User: The target is a DUF2750 domain-containing protein from Hymenobacter.

Target sequence: MEYNPNPIEVDKVSALKPFDRYKYTIKKVADFELIYTLVHEDGTWALAEVEGKTIVSLWPAAVYAQANAADVWADYQTPAISLDELLSTRLESFDENGFLINVFSKLGKTGFIVSSDEFRADLEEELENY

Starting nanobody sequence: QVQLVESGGGLVQAGGSLRLSCAVSGRTDDIDYMGWFRQAPGKEREFVATIYWDGTHTLYADSVKGRFTISRDTAKNMVFLQMNSLKIEDTALYYCAVSDDDDIALFLRGGSGVYWGQGTQVTVSS

This is the structural model for those sequences.
């Protein structure tokens, strides 16, 4: 159920370019049906701003999200979101709030930034392979 | 070097439409983001729209979302901006832009690392 990549895979994937980490994320989320984010114990989601746009960051495994729990987010937890919850409620909520999705970021670097509509479309296309 | 040539600007009444085109030539192997900025008189250049080189991932400024559509012709290295429901405040010099960096923040910032065309004027009258 939960995907836990070994250290060799973590190193290889983390060295990929943003779009390649995005494609990896699409495949893993479609396969394992979980995605991870950073949330404070009080329920506050970790948000950031990139050039005037508010972003929410998502990762395909807990180990990747934990690597980003630093600085102002050091005490944040890495909860899993089911694919069903993501597709049914979370993506719509992000869009309604004007949030973009920062997929698989690393400390000091953004990931691949997409809209909720684009993320949904790419996930649904990948799901056709199952 | 990269060369950018815009076309399609002009005078149009409010509520009307225009399509801008940009031909991209020269060193294009590493382009990641393509798009459009605009600059109204006395204002700073502002982001309008971008498309990732794959032709499918786009981002728009809030002020144009739903009215403007960015697209590209992958075979011809062209990028287009379809502008519908034009407003007087859309009047500006429109610049085609490209970036060879996969960090979208560098493109959105519109500074060094972005390559610019000479611009095409769009004037929306009442």
């Amino acid at each position: 159920m939960e995907y836990n990549p070994n250290p060799i895979e973590v190193d290889k994937v983390s060295a990929l370019k943003p779009f390649d980490r995005y494609k990896y994320t699409i495949k893993k989320v479609a396969d394992f049906e979980l995605i991870y984010t950073l949330v404070h114990e009080d329920g506050t989601w970790a948000l950031a701003e990139v050039e005037g746009k508010t972003i929410v960051s998502l990762w395909p495994a807990a180990v990747y999200a934990q690597a980003n729990a630093a600085d102002v987010w050091a005490d944040y937890q890495t909860p899993a979101i089911s694919l069903d919850e993501l597709l049914s409620t979370r993506l719509e909520s992000f869009d309604e709030n004007g949030f973009l999705i920062n997929v698989f970021s690393k400390l000091g670097k953004t990931g691949f930034i997409v809209s909720s509509d684009e993320f949904r479309a790419d996930l649904e296309e990948e799901l056709e392979n199952y | 070097q990269v060369q950018l040539v815009e076309s399609g600007g002009g005078l149009v009444q409010a509520g009307g439409s225009l399509r801008l085109s940009c031909a991209v030539s020269g060193r294009t192997d590493d382009i990641d983001y393509m798009g459009w900025f605009r600059q109204a008189p006395g204002k700073e250049r502002e982001f309008v729209a971008t498309i990732y080189w794959d032709g499918t991932h786009t981002l728009y400024a809030d002020s144009v979302k739903g009215r403007f559509t960015i697209s590209r012709d992958t075979a011809k290295n062209m990028v287009f901006l379809q502008m519908n429901s034009l407003k007087i405040e859309d009047t500006a010099l429109y610049y085609c832009a490209v970036s060879d960096d996969d960090d979208i923040a560098l493109f959105l910032r519109g500074g060094s690392g972005v390559y610019w065309g000479q611009g095409t004027q769009v004037t929306v009258s009442s």

All structures and outcomes here are computed predictions, not assay measurements.

Numbering each chain sequentially, what does glutamate in place of the binder's Asp54 do? This CDR2 residue only grazes target Phe19.

Advisor: The design ranks higher and becomes the current lead. Glu54 also just grazes Phe19, but binder Asp32 gains a salt bridge to target Lys17, and binder His57 meets target Val114. The benefit may be indirect.

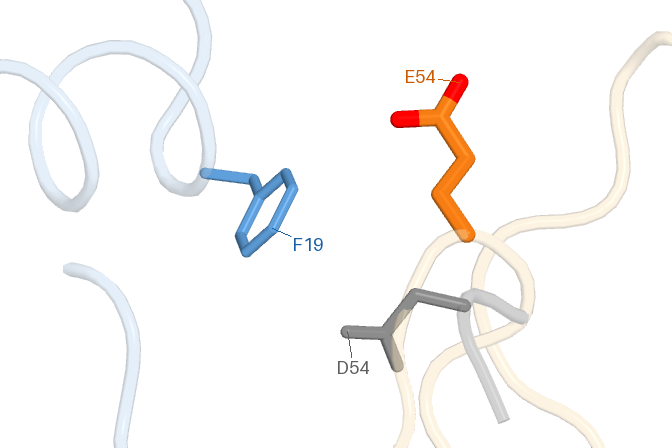
Glutamate (orange) in place of Asp54 (gray), beside target Phe19 (blue). These views use one predicted model apiece and draw its polar contacts as dashes; the text counts only contacts that most of the models share.

User: What about aspartate back in place of Glu54, with glutamine in place of Arg109? That CDR3 arginine forms a salt bridge with target Glu51.

Advisor: Predicted affinity is far lower, so both changes are dropped. Gln109 hydrogen-bonds to Glu51, and binder His57 leaves target Val114. Undoing the earlier gain probably contributes, while the glutamine's share is unclear.

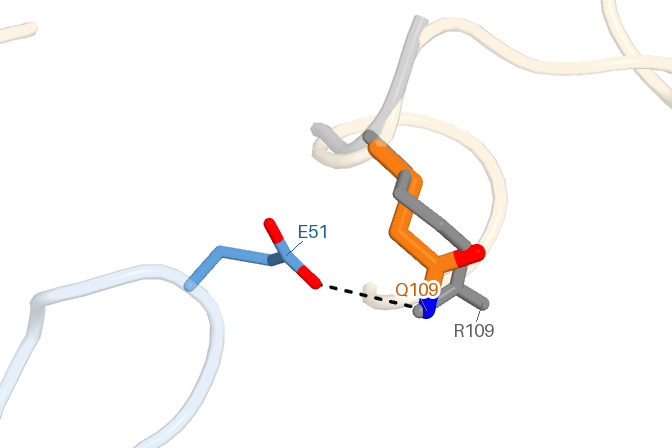
Glutamine in place of Arg109, beside target Glu51.

User: And serine in place of Gly55, with threonine in place of Ala105? The CDR2 glycine has no lasting contact, and the CDR3 alanine brushes target Val50 and Glu51.

Advisor: This pair comes out ahead in the prediction and is carried forward. Ser55 rests on target Phe19, and Thr105 on target Val50 and Thr110. Binder Leu59 trades target Lys53 for Ile113. The larger side chains may fill gaps, though neither can be credited alone.

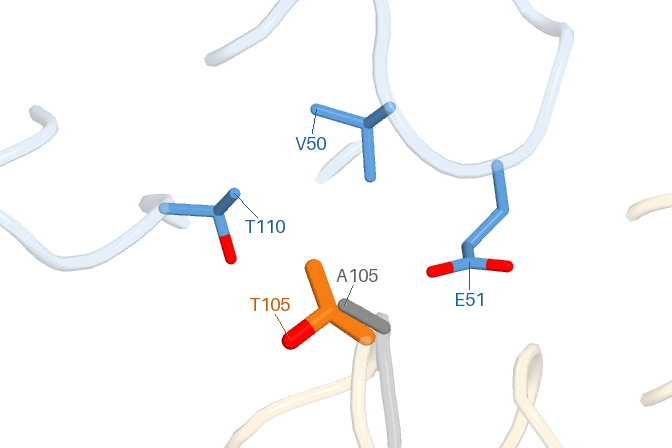
Threonine in place of Ala105, with target Val50, Glu51 and Thr110.

User: The next step puts valine in place of Thr105 and tyrosine in place of Leu108, a CDR3 residue lying against target Glu51. What happens?

Advisor: The ranking hardly moves, and the current lead stays. Val105 keeps the threonine's contacts, and Tyr108 touches target Val50 as well as Glu51. The hydroxyl at 105 appears dispensable.

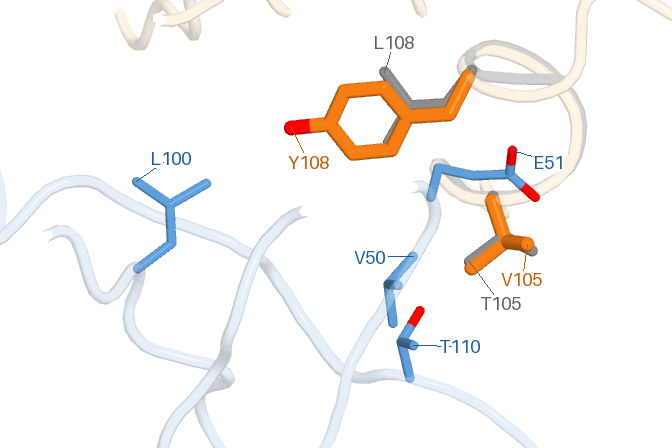
Valine in place of Thr105 and tyrosine in place of Leu108, with target Val50, Glu51, Leu100 and Thr110.

User: How about glycine in place of Thr56 and valine in place of Ile104? The CDR2 threonine skims target Glu118, and the CDR3 isoleucine sits on target Ile113.

Advisor: This design is expected to be a stronger binder and becomes the current lead. Both positions keep their contacts, while binder Leu59 takes over target Val114 from binder His57, and binder Asp103 hydrogen-bonds to target Thr110. Smaller residues may let the loops settle better.

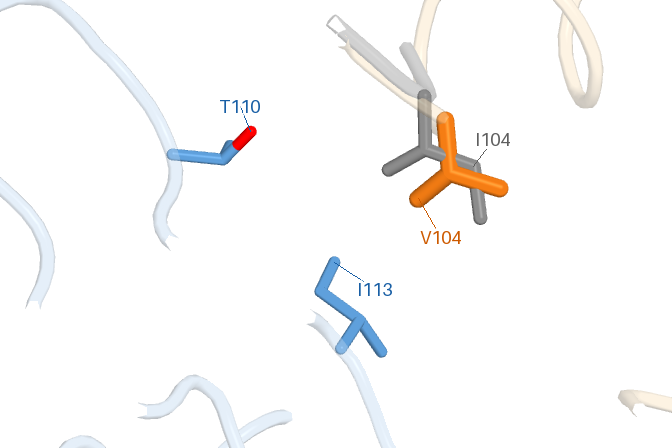
Valine in place of Ile104, with target Thr110 and Ile113.

User: What of alanine in place of Tyr52 and proline in place of His57? Both CDR2 rings lie against target Phe19 and Phe112. His57 also touches target Glu118 and hydrogen-bonds to Asp122.

Advisor: It ranks far lower and is set aside. No reliable bound arrangement emerges, so new contacts cannot be described. Losing both rings probably removes important aromatic packing, and proline may distort the loop.

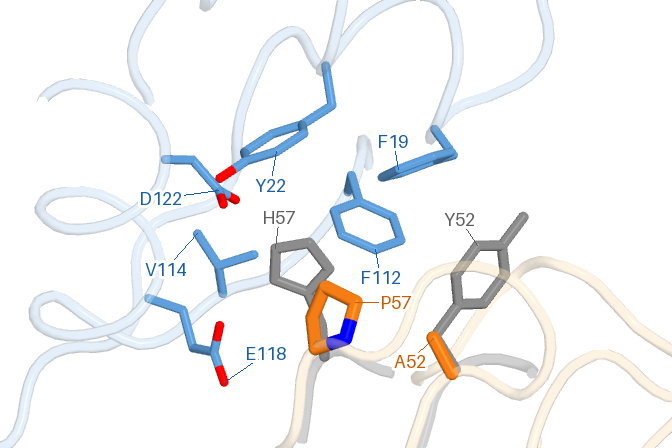
Alanine in place of Tyr52 and proline in place of His57, with target Phe19, Phe112, Glu118 and Asp122.

User: And valine in place of Tyr52, with tryptophan in place of Tyr33, a CDR1 residue just reaching target Phe112?

Advisor: The variant is predicted to bind far more weakly than the current lead. Val52 keeps target Phe112 but loses Phe19, and Trp33 only grazes target Ile113. Binder Glu54 loses the packing on Phe19 and the salt bridge to target Lys23 that it makes in the current lead. Valine may be too small to span both phenylalanines, though tryptophan could also be costly.

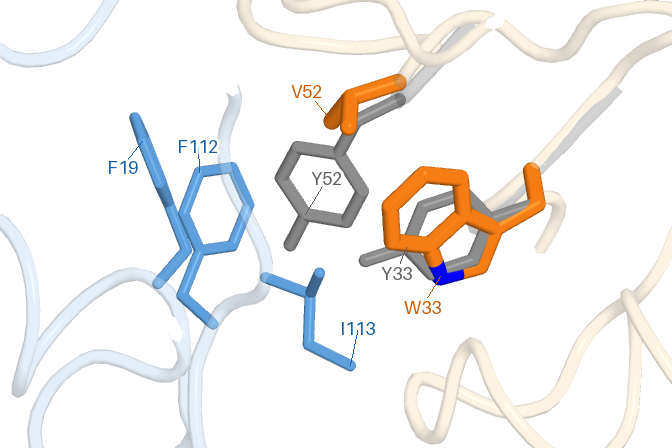
Valine in place of Tyr52 and tryptophan in place of Tyr33, with target Phe19, Phe112 and Ile113.

User: In CDR3, Asp102 rests against target Pro18. What does asparagine in its place do?

Advisor: Predicted affinity is about the same, and aspartate stays. Asn102 still meets Pro18, suggesting that this contact needs no charge.

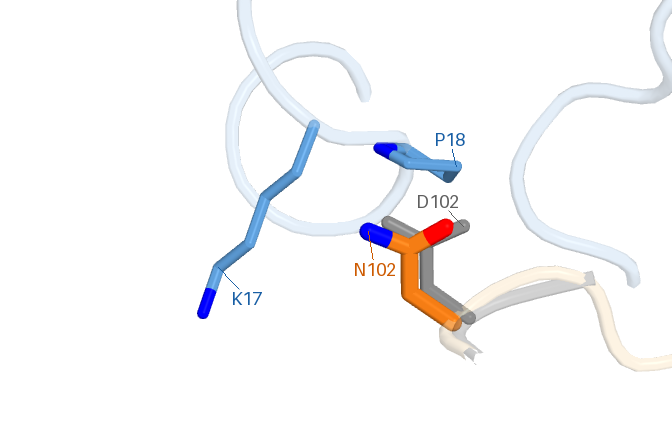
Asparagine in place of Asp102, with target Lys17 and Pro18.

User: What about alanine in place of Leu59 and proline in place of Leu108? Leu59, in CDR2, contacts target Leu100, Ile113 and Val114, while Leu108 meets target Glu51.

Advisor: The pair comes out far behind in the prediction and is dropped. Ala59 makes no stable contact, and Pro108 scarcely reaches Glu51. Binder Glu54, His57 and Thr58 also lose interactions. Uncovering the hydrophobic patch is a plausible cause, as is proline straining CDR3.

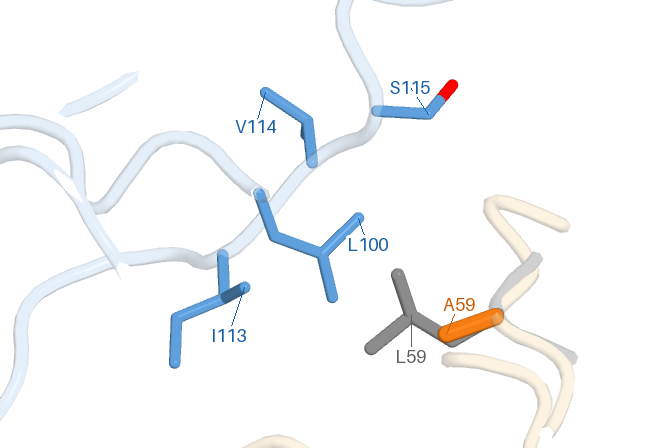
Alanine in place of Leu59, with target Leu100, Ile113, Val114 and Ser115.

User: How does glutamate in place of Thr105 fare, given the threonine's contacts with target Val50 and Thr110?

Advisor: It ranks about level and is not adopted. Glu105 keeps Val50 but sits near the like charge of target Glu51, and binder Asp103 loses its hydrogen bond to Thr110. The position seems permissive.

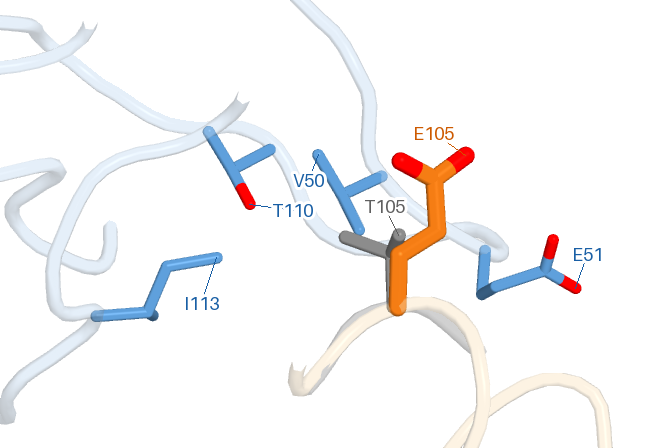
Glutamate in place of Thr105, with target Val50, Glu51, Thr110 and Ile113.

User: And glycine in place of that same Thr105, with serine in place of Arg109, the salt-bridge partner of target Glu51?

Advisor: Predicted binding is essentially unchanged, so the current lead stands. Gly105 brushes target Val50 and Glu51, and Ser109 still touches Glu51. At target Lys53, binder Phe47 gains contact while binder Asp62 loses a salt bridge. Arg109's charge therefore looks dispensable, and its loss is unlikely to explain the earlier drop with glutamine.

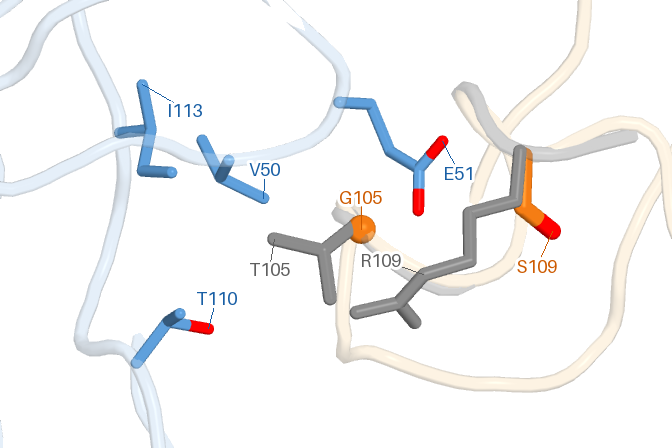
Glycine in place of Thr105 and serine in place of Arg109, with target Val50, Glu51, Thr110 and Ile113.

User: What about isoleucine in place of Asp102 and glutamine in place of Leu108, which touch target Pro18 and Glu51 respectively?

Advisor: This is expected to be a much weaker binder, and neither change is kept. Ile102 contacts target Lys17 and Pro18, and Gln108 shifts to target Val50. Binder Tyr60 loses its backbone hydrogen bond to target Lys53, and binder Asp103 and Thr105 leave target Thr110. Either switch in polarity could unsettle CDR3.

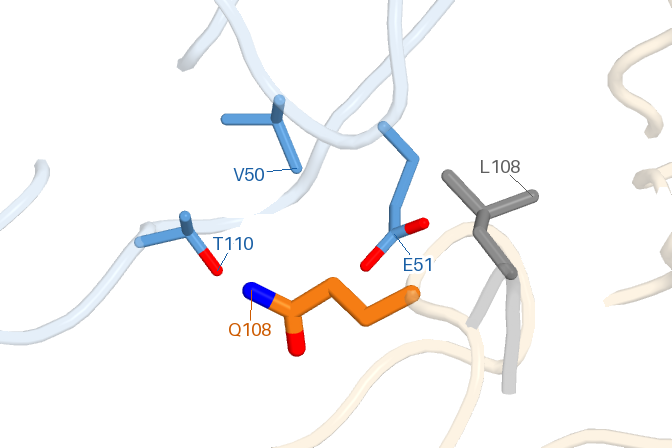
Glutamine in place of Leu108, with target Val50, Glu51 and Thr110.

User: Binder Ser55 lies against target Phe19. What happens with aspartate in its place?

Advisor: Predicted affinity is far lower, so serine stays. Asp55 still touches Phe19, and binder Leu59 gains target Ser115. However, binder His57 leaves Phe19, and binder Glu54 and Tyr60 lose their links to target Lys23 and Lys53. A negative charge beside both an aromatic ring and Glu54 probably displaces the loop.

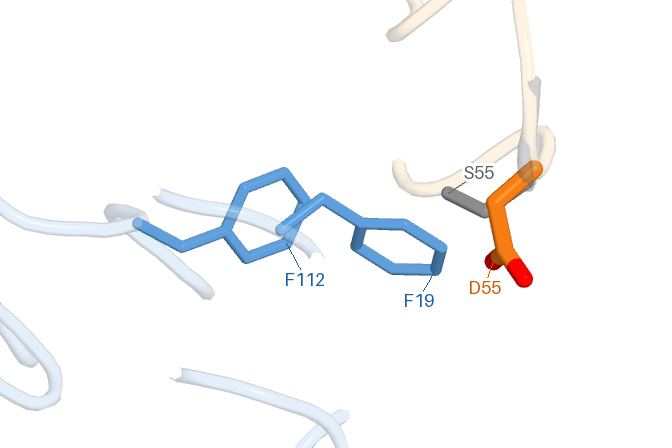
Aspartate in place of Ser55, with target Phe19 and Phe112.

User: And tryptophan in place of Tyr33, with arginine in place of His57? The tyrosine skims target Phe112, while the histidine meets target Phe19, Phe112, Glu118 and Asp122.

Advisor: The design ranks far lower than the current lead. Trp33 rests on Phe112, and Arg57 forms salt bridges with Glu118 and Asp122 but loses both phenylalanines. Binder Tyr60 and Lys65 lose their bonds to target Lys53 and Asp95. Charge pairing may not replace ring packing, although Trp33 appears only in designs that fall far behind and could be responsible too.

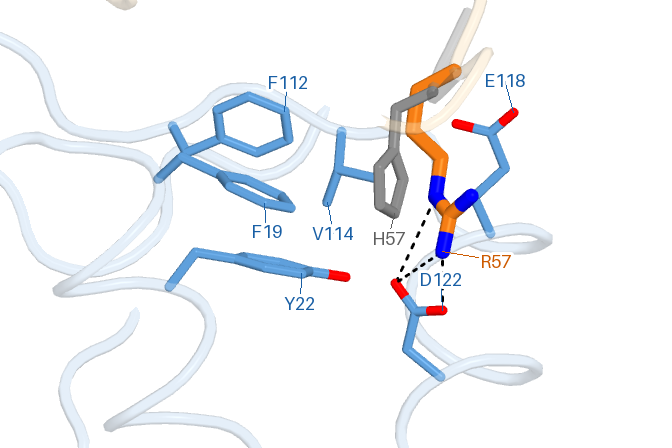
Arginine in place of His57, with target Phe19, Phe112, Glu118 and Asp122.

User: What of arginine in place of Thr58 and histidine in place of Asp103? The CDR2 threonine hydrogen-bonds to target Glu118 through backbone and side chain, and the CDR3 aspartate to target Thr110.

Advisor: They come out about even in the prediction and are not kept. Arg58 retains the backbone bond and forms a salt bridge with Glu118, while His103 moves to target Pro18 and Lys109. The new contacts may simply offset the old.

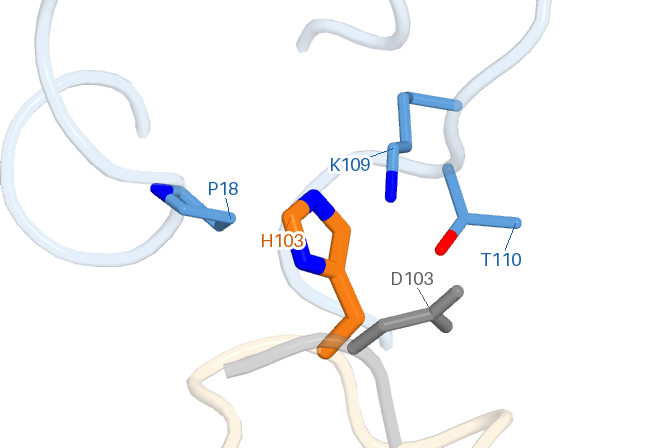
Histidine in place of Asp103, with target Pro18, Lys109 and Thr110.

User: Which design is best overall, and what does this target want?

Advisor: The best carries Glu54, Ser55, Gly56, Val104 and Thr105. It is predicted to bind far more tightly than the start, with a confidently modelled interface.

Final sequence: QVQLVESGGGLVQAGGSLRLSCAVSGRTDDIDYMGWFRQAPGKEREFVATIYWESGHTLYADSVKGRFTISRDTAKNMVFLQMNSLKIEDTALYYCAVSDDDDVTLFLRGGSGVYWGQGTQVTVSS

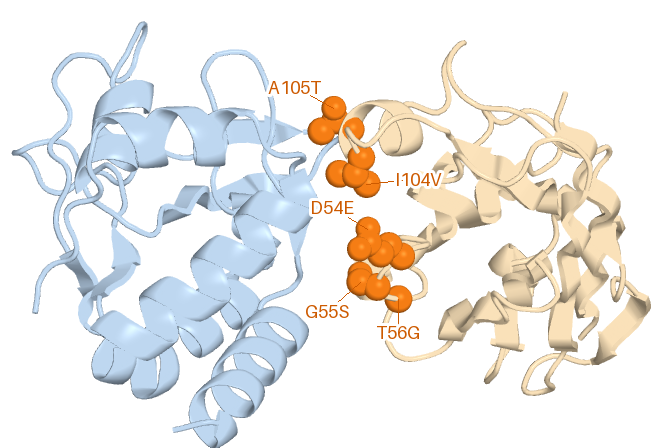
The final complex, with the target pale blue, the binder pale orange and side chains that differ from the start as orange spheres.

The predictions favor an interface built around CDR2. They point to rings at binder positions 52 and 57 against target Phe19 and Phe112, and leucine at 59 against target Leu100, Ile113 and Val114, although this evidence comes from paired changes. Single changes favor glutamate over aspartate at 54, near target Lys23, and serine over aspartate at 55. Glycine at 56 and valine at 104 help as a pair. In the framework, binder Tyr60 and Asp62 engage target Lys53, and binder Lys65 pairs with target Asp95.

Binder position 105 accepts varied side chains, and 58, 102, 103 and 109 each tolerate a substitution, while 108 seems to suit leucine or tyrosine. The predictions argue against aspartate at 55 and, less separably, against shrinking 52 or 59, replacing His57 with proline or arginine, tryptophan at 33, isoleucine at 102, and proline or glutamine at 108.